# A nanobody against the helices and strand edge of a DUF5615 protein

A lone arginine projected from a helix at this site, beside a largely hydrophobic patch and an exposed stretch of strand backbone. The target was a DUF5615 domain-containing protein from a Chloroflexota bacterium, and the binder was a nanobody. All structures and binding outcomes here were computer predictions, not measurements.

Target sequence: MNIFVDENVPLQIVALLRAEGYQVEYVMRQVEDRIILENAYKQRALLITSDKDFERLVLDERKPTAGILLLRVSRTIPIRDRAKILVDVLKHRKNELQGAFTTLTEAIIDIRRPLP

Starting nanobody: QVQLVETGGGLVQPGGSLRLSCAASGFTFSNYSMGWARQVPGKGLEWVSYIHFGGTAYYQDSVKGRFTISRDNAKSTVYLQMNSLKPEDTAVYYCATVKGMDGGKVIFDSWGQGTQVTVSS

Predicted starting complex, target first:
């Protein structure tokens, strides 16, 4: 699975994702969200981001996506536990993430799909 | 409509065991973290344990090693196994959904009606 992450995803989480065998690439900060989304789709990559603006692009404007995971786990939770939450979702819920706009907190996973 | 129904409470002697169950309906159970809180007579409501939607369990210090939280997503049920019970564990126990954590505090959202646990000789 190819994964794009924004700059707000901690390096320690990215290191743990790579240790689990995922191909992880940081998106460039100065690139427009529309271009980031297009590039992730072309590579069939899950986009992990803290940027809510992707919600509008996918749900309102119906831009194509291979999946977006909005990471909203509280920073009061130790980074190892935040990474474990994310890895568990990628391992056990990956089919549900495909093409979906997913919001992940420490308590809830909210999976939304654009319908035809 | 979120519905949470606790069962399994009762009277037990010190050192005894009880298993609480919480049947959930009205939401996609596997997407939610779940927890237990208790209302001790003469004290406020306190969290006991919670289990993340991915399965990781957390415990208040006073119950660690004695209580075990678990979940069965196929049955939409969360359990609390309570061993080595003490009179101090006497309380009404509530099942709840977890809304989040803020500053190390567990924030609960939807609640059951509670089940009485009494530990007495």
């Amino acid at each position: 699975m190819n994964i794009f992450v924004d700059e707000n995803v901690p390096l320690q989480i990215v290191a743990l994702l790579r240790a689990e065998g995922y191909q992880v690439e940081y998106v460039m900060r100065q690139v427009e969200d529309r271009i980031i989304l297009e590039n992730a789709y072309k590579q069939r990559a899950l986009l992990i981001t803290s940027d809510k603006d992707f919600e509008r692009l996918v749900l309102d404007e119906r831009k194509p996506t291979a999946g977006i995971l909005l990471l909203r786990v509280s920073r009061t939770i130790p980074i190892r536990d935040r990474a474990k939450i994310l890895v568990d979702v990628l391992k056990h819920r990956k089919n549900e993430l495909q093409g979906a706009f997913t919001t992940l907190t420490e308590a809830i996973i909210d999976i939304r799909r654009p319908l035809p | 409509q979120v519905q949470l129904v606790e069962t399994g409470g009762g009277l037990v002697q010190p050192g005894g065991s009880l298993r609480l169950s919480c049947a959930a309906s009205g939401f996609t159970f596997s997407n939610y973290s779940m927890g237990w809180a208790r209302q001790v007579p003469g004290k406020g409501l306190e969290w006991v344990s919670y289990i993340h939607f991915g399965g990781t369990a957390y415990y208040q210090d006073s119950v660690k090693g004695r209580f075990t939280i678990s979940r069965d997503n196929a049955k939409s049920t969360v359990y609390l196994q309570m061993n080595s019970l003490k009179p101090e564990d006497t309380a009404v126990y509530y099942c709840a959904t977890v809304k989040g954590m803020d500053g190390g505090k567990v924030i609960f959202d939807s609640w059951g009606q509670g089940t009485q646990v009494t530990v007495s000789s």

Numbering runs sequentially along each chain, without an antibody scheme. Every mutation was made in the nanobody, on the best design so far, called the incumbent.

## CDR1 and CDR2 along the strand edge

The first design carried H52Y in CDR2, where histidine rested against target I85 and hydrogen-bonded to the backbone of target E106. It ranked about level with the incumbent and was not kept. Tyrosine retained the I85 contact but lost the hydrogen bond, while binder S33 gained one to that backbone, perhaps compensating.

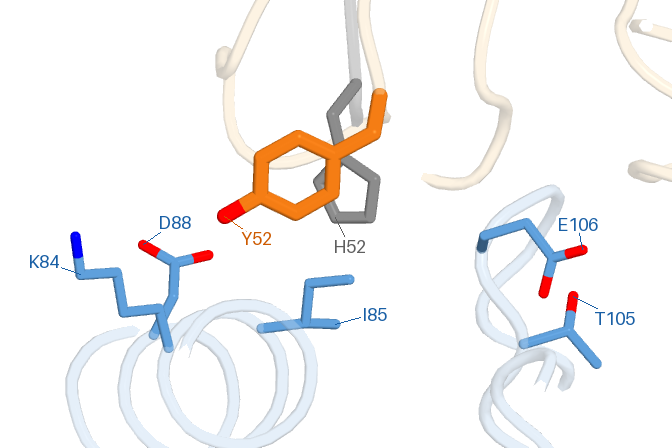
H52Y near target I85 and E106, with the old side chain gray, the new one orange and target residues blue. These views use one predicted model apiece and draw its polar contacts as dashes; some don't hold up in repeat predictions, and the text doesn't count them.

S33N changed a CDR1 serine that lay against target A107 and bonded to its backbone, partly through its own main chain. Computed binding went down sharply. No reliable pose emerged; a larger side chain probably could not fit where the two backbones met.

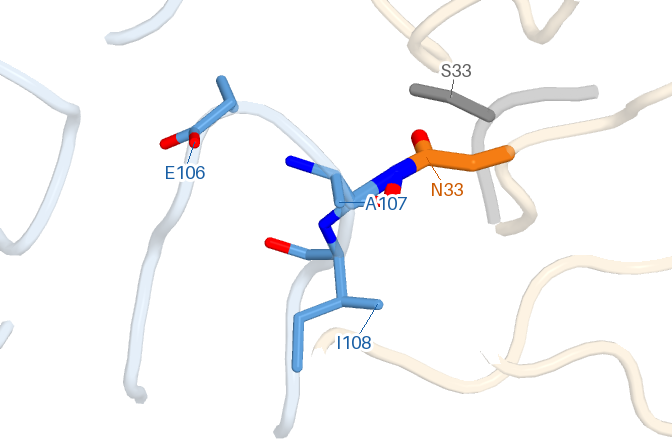
S33N beside target E106, A107 and I108.

Binder N31 hydrogen-bonded to target R93, the site's arginine, and both touched target I109 and bonded to its backbone. With N31M, the design scored below the incumbent. Its placement was uncertain, but methionine lacks the amide that presumably secured this spot.

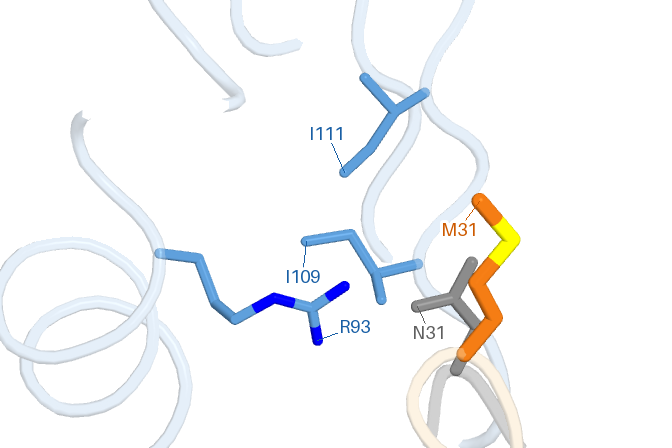
N31M near target R93, I109 and I111.

N31Q+H52T altered both that asparagine and the histidine contacting target I85 and E106. The pair was predicted to bind more weakly. Without a dependable pose or either mutation alone, the lengthened amide and the small threonine could not be judged separately.

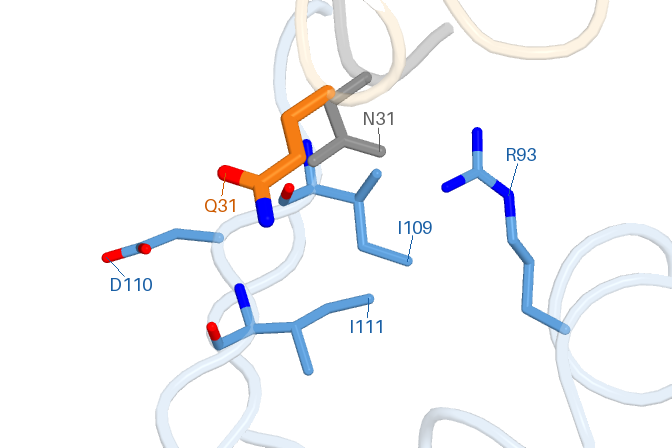
N31Q near target R93, I109 and D110.

F53D replaced the CDR2 ring nestled among target V89, L104, A107, I108 and I109. This design ranked far worse, with no convincing pose. Aspartate would put a charge among nonpolar groups that could not repay its loss of water, a likely explanation.

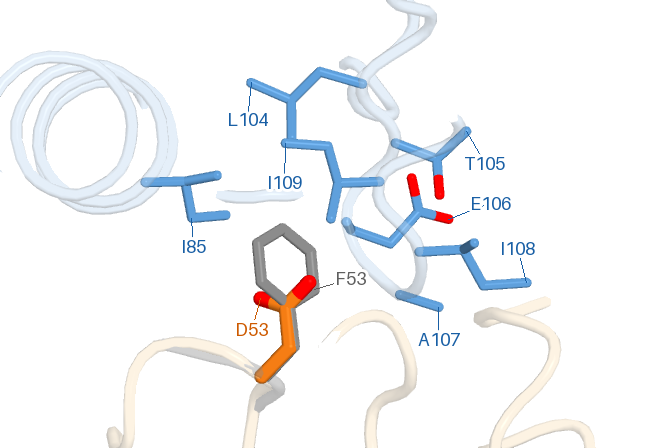
F53D laid onto the earlier design's pose, among target I85, L104, A107, I108 and I109.

T56S removed a methyl group from a CDR2 threonine that only grazed target K84. Computed binding went down, and the pose became uncertain. So faint a contact did not explain the loss.

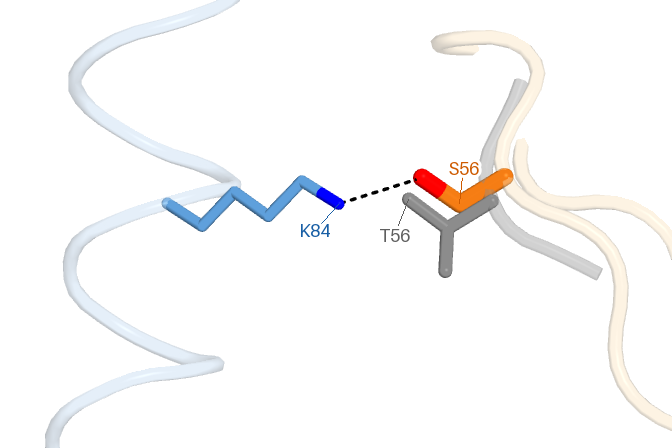
T56S beside target K84.

N31R returned to the asparagine bonded to target R93 and I109. It scored below the incumbent and gave no trustworthy pose. Arginine would bring like charge toward R93, though the earlier methionine result suggested that losing asparagine was itself costly.

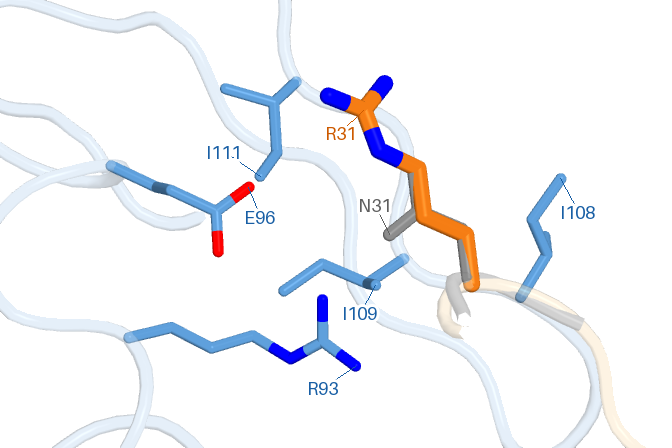
N31R near target R93, E96 and I109.

F53Y added a hydroxyl to the ring lying between target V89 and the strand residues. Predicted binding hardly moved, and the starting nanobody remained the incumbent. Tyrosine traded target V89 for I85 and bonded to the target T105 backbone. Binder S33 shifted a hydrogen bond from target A107 to E106, and binder H52 lost its own to E106, so gains and losses may have cancelled.

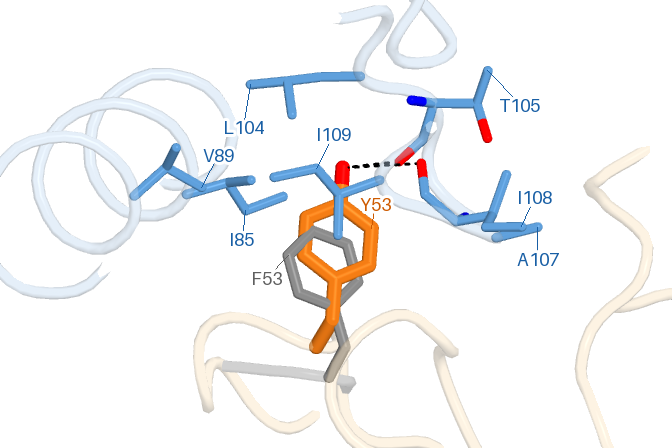
F53Y among target I85, V89, L104, T105 and I109.

## CDR3 and the target loops

V98L+M101V changed two CDR3 residues: V98 touched target A107, while M101 lay against target E106 and made a backbone hydrogen bond to it. The design was predicted to bind more tightly and became the incumbent.

L98 covered both E106 and A107. V101 touched target I77 and made backbone hydrogen bonds to target S74, T76 and E106. Binder S33 again shifted a bond from A107 to E106, and binder H52 lost its bond. CDR3 may have settled closer to the target loops, but neither mutation could be credited alone.

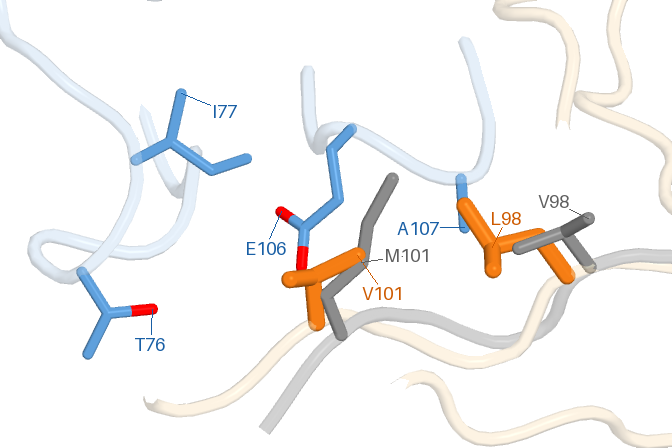
V98L+M101V against target T76, I77, E106 and A107.

## CDR2 on the helix and CDR1 beside it

G54K put a long, charged side chain where glycine had just brushed target D88. Despite that nearby acid, the design scored far below the incumbent. No reliable pose was found; the turn may have needed glycine's small size or backbone freedom.

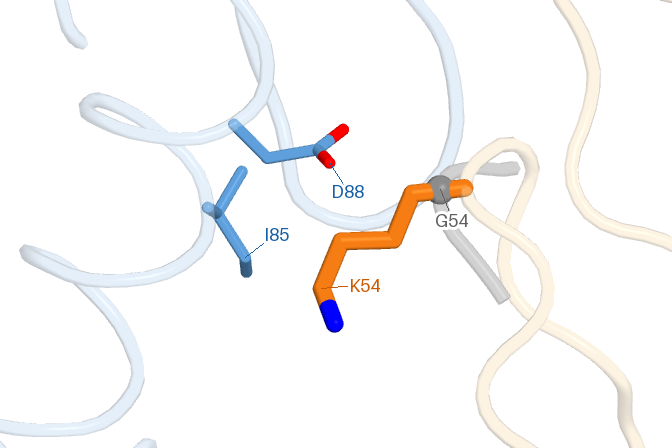
G54K near target I85 and D88.

T56L replaced a threonine that had no consistent target contact in the incumbent. Computed binding went up, and the mutation was carried forward. Leucine reached target D81 and K84, and binder Y58 gained a hydrogen bond to D81. Charged residues also offer nonpolar carbons, and covering these probably outweighed the contacts lost by binder F53 (with target A107) and V101 (with target T76 and I77).

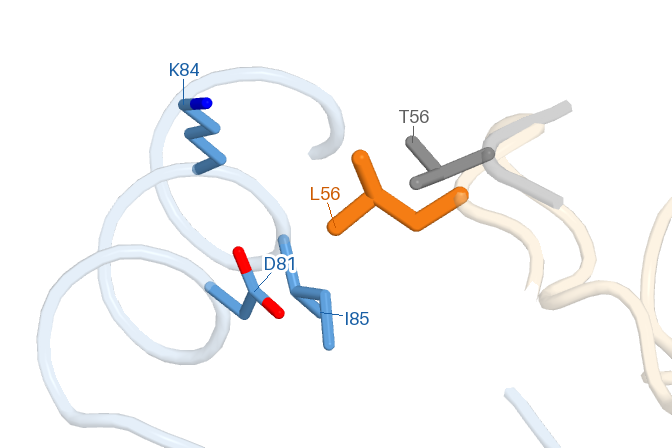
T56L against target D81, K84 and I85.

In H52T+G54Y, the outgoing histidine touched target I85 and E106, and the glycine skimmed target D88. The combination ranked worse. Y54 reached I85, but T52 left it and barely met E106. Lost packing at 52 or lost flexibility at 54 could each have been responsible.

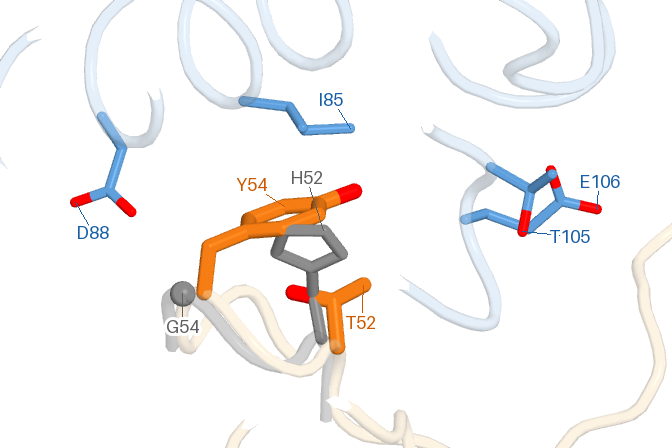
H52T+G54Y near target I85, D88 and E106.

F53Y was tried on the updated incumbent, whose phenylalanine contacted target V89, L104, I108 and I109. It scored about the same and was not adopted. Tyrosine exchanged V89 and L104 for target I85 and A107 and again bonded to the target T105 backbone. That bond perhaps only repaid the cost of taking a hydroxyl out of water.

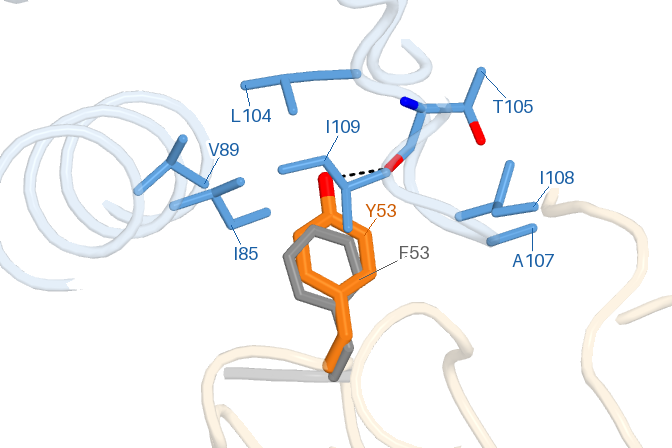
F53Y among target I85, T105, A107, I108 and I109.

N31D+L56I changed the asparagine bonded to target R93 and I109, and the leucine lying on target D81 and K84. Predicted binding was weaker than the incumbent's. D31 formed a salt bridge with R93 and kept the I109 contacts, while I56 retained only D81. Isoleucine branches nearer the backbone, which may have limited its reach, but the two effects were not separated.

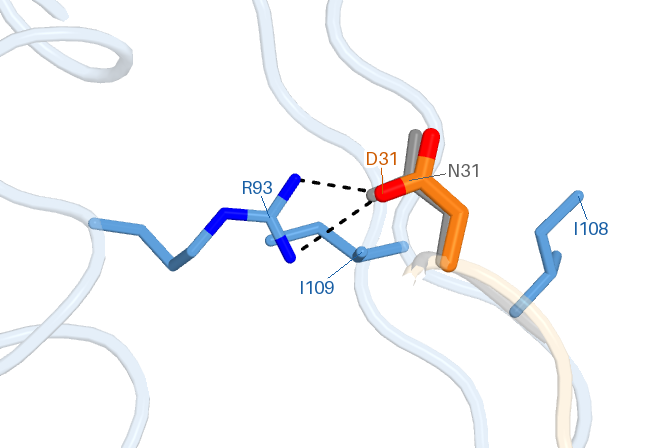
N31D facing target R93, I108 and I109.

S33I replaced the serine that touched target A107 and bonded to the E106 and A107 backbone. The design ranked far worse and had no dependable pose. Both a polar and a nonpolar enlargement had now cost heavily, pointing to a cramped position.

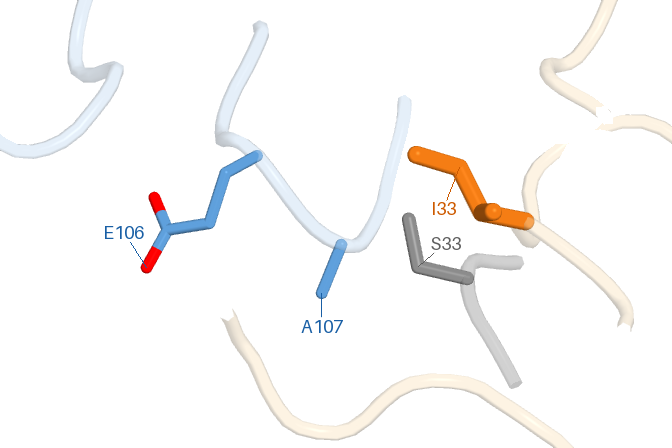
S33I beside target E106 and A107.

H52I replaced the histidine resting on target I85 and E106. It scored above the incumbent and took its place. Isoleucine kept both contacts, binder F53 and L56 closed onto I85, and binder Y50 met target I77, although binder V101 lost its bond to target S74. With histidine's hydrogen bond already gone, a compact aliphatic group probably suited this hydrophobic cluster better.

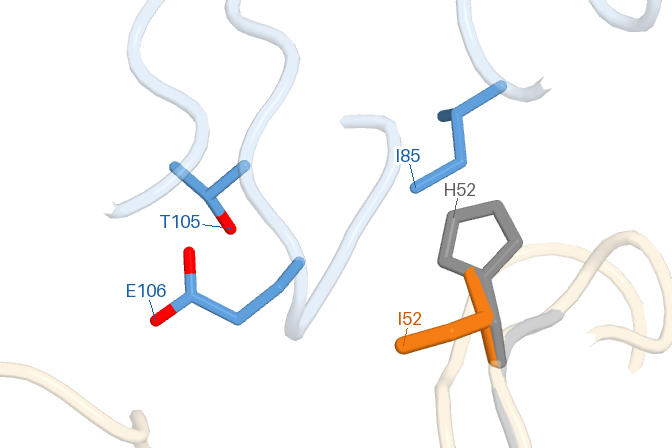
H52I against target I85, T105 and E106.

N31D+Y58Q altered the asparagine bonded to target R93 and I109, and a CDR2 tyrosine that lay on target I77 and bonded to target D81. Computed binding went down. D31 again formed its salt bridge, but Q58 scarcely reached D81, and binder Y50 lost I77. In CDR3, V101 regained its bond to target S74 but stopped packing against target T76, and binder D102 lost its bond to S74. Removing the ring plausibly loosened this flank, though aspartate, never tested alone, may also have contributed.

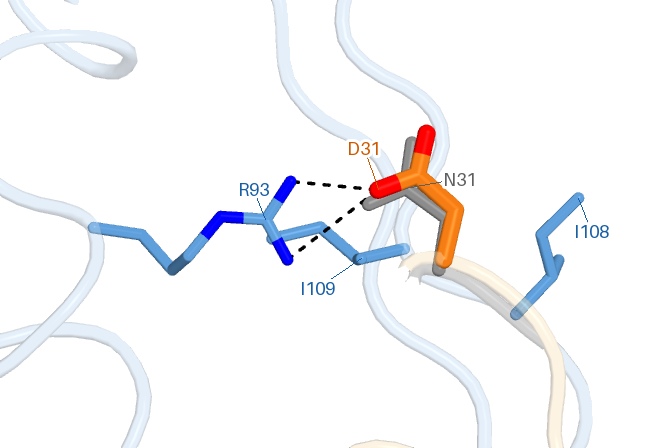
N31D beside target R93, I108 and I109.

## The whole interface

The best design carried H52I+T56L+V98L+M101V. It ranked far better than the starting nanobody, with a confidently predicted interface.

Final nanobody: QVQLVETGGGLVQPGGSLRLSCAASGFTFSNYSMGWARQVPGKGLEWVSYIIFGGLAYYQDSVKGRFTISRDNAKSTVYLQMNSLKPEDTAVYYCATLKGVDGGKVIFDSWGQGTQVTVSS

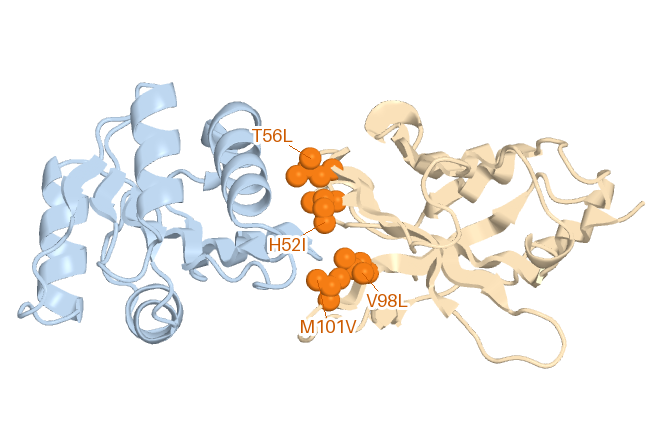
The final complex, with the target pale blue, the binder pale orange and side chains that differ from the start as orange spheres.

Along the target's strand edge, the predictions favored backbone pairing with A107 and I109, through a small serine at binder position 33 and asparagine at 31, which also bonded to target R93. Binder Y32 covered target I108. The hydrophobic patch called for an aromatic ring at binder position 53, with phenylalanine and tyrosine about equal.

On the helix, the predictions favored isoleucine at binder position 52 and leucine at 56, both against target I85. The best design also kept Y58 across target I77 and D81, and used L98 and V101, favored as a pair, to cover target E106 and the neighboring loop.

The changes to avoid were larger residues at binder position 33, aspartate at 53, lysine in place of glycine at 54, serine at 56 and long side chains at 31. Placing an opposite charge near target R93 or D88 never brought tighter predicted binding in the designs tried.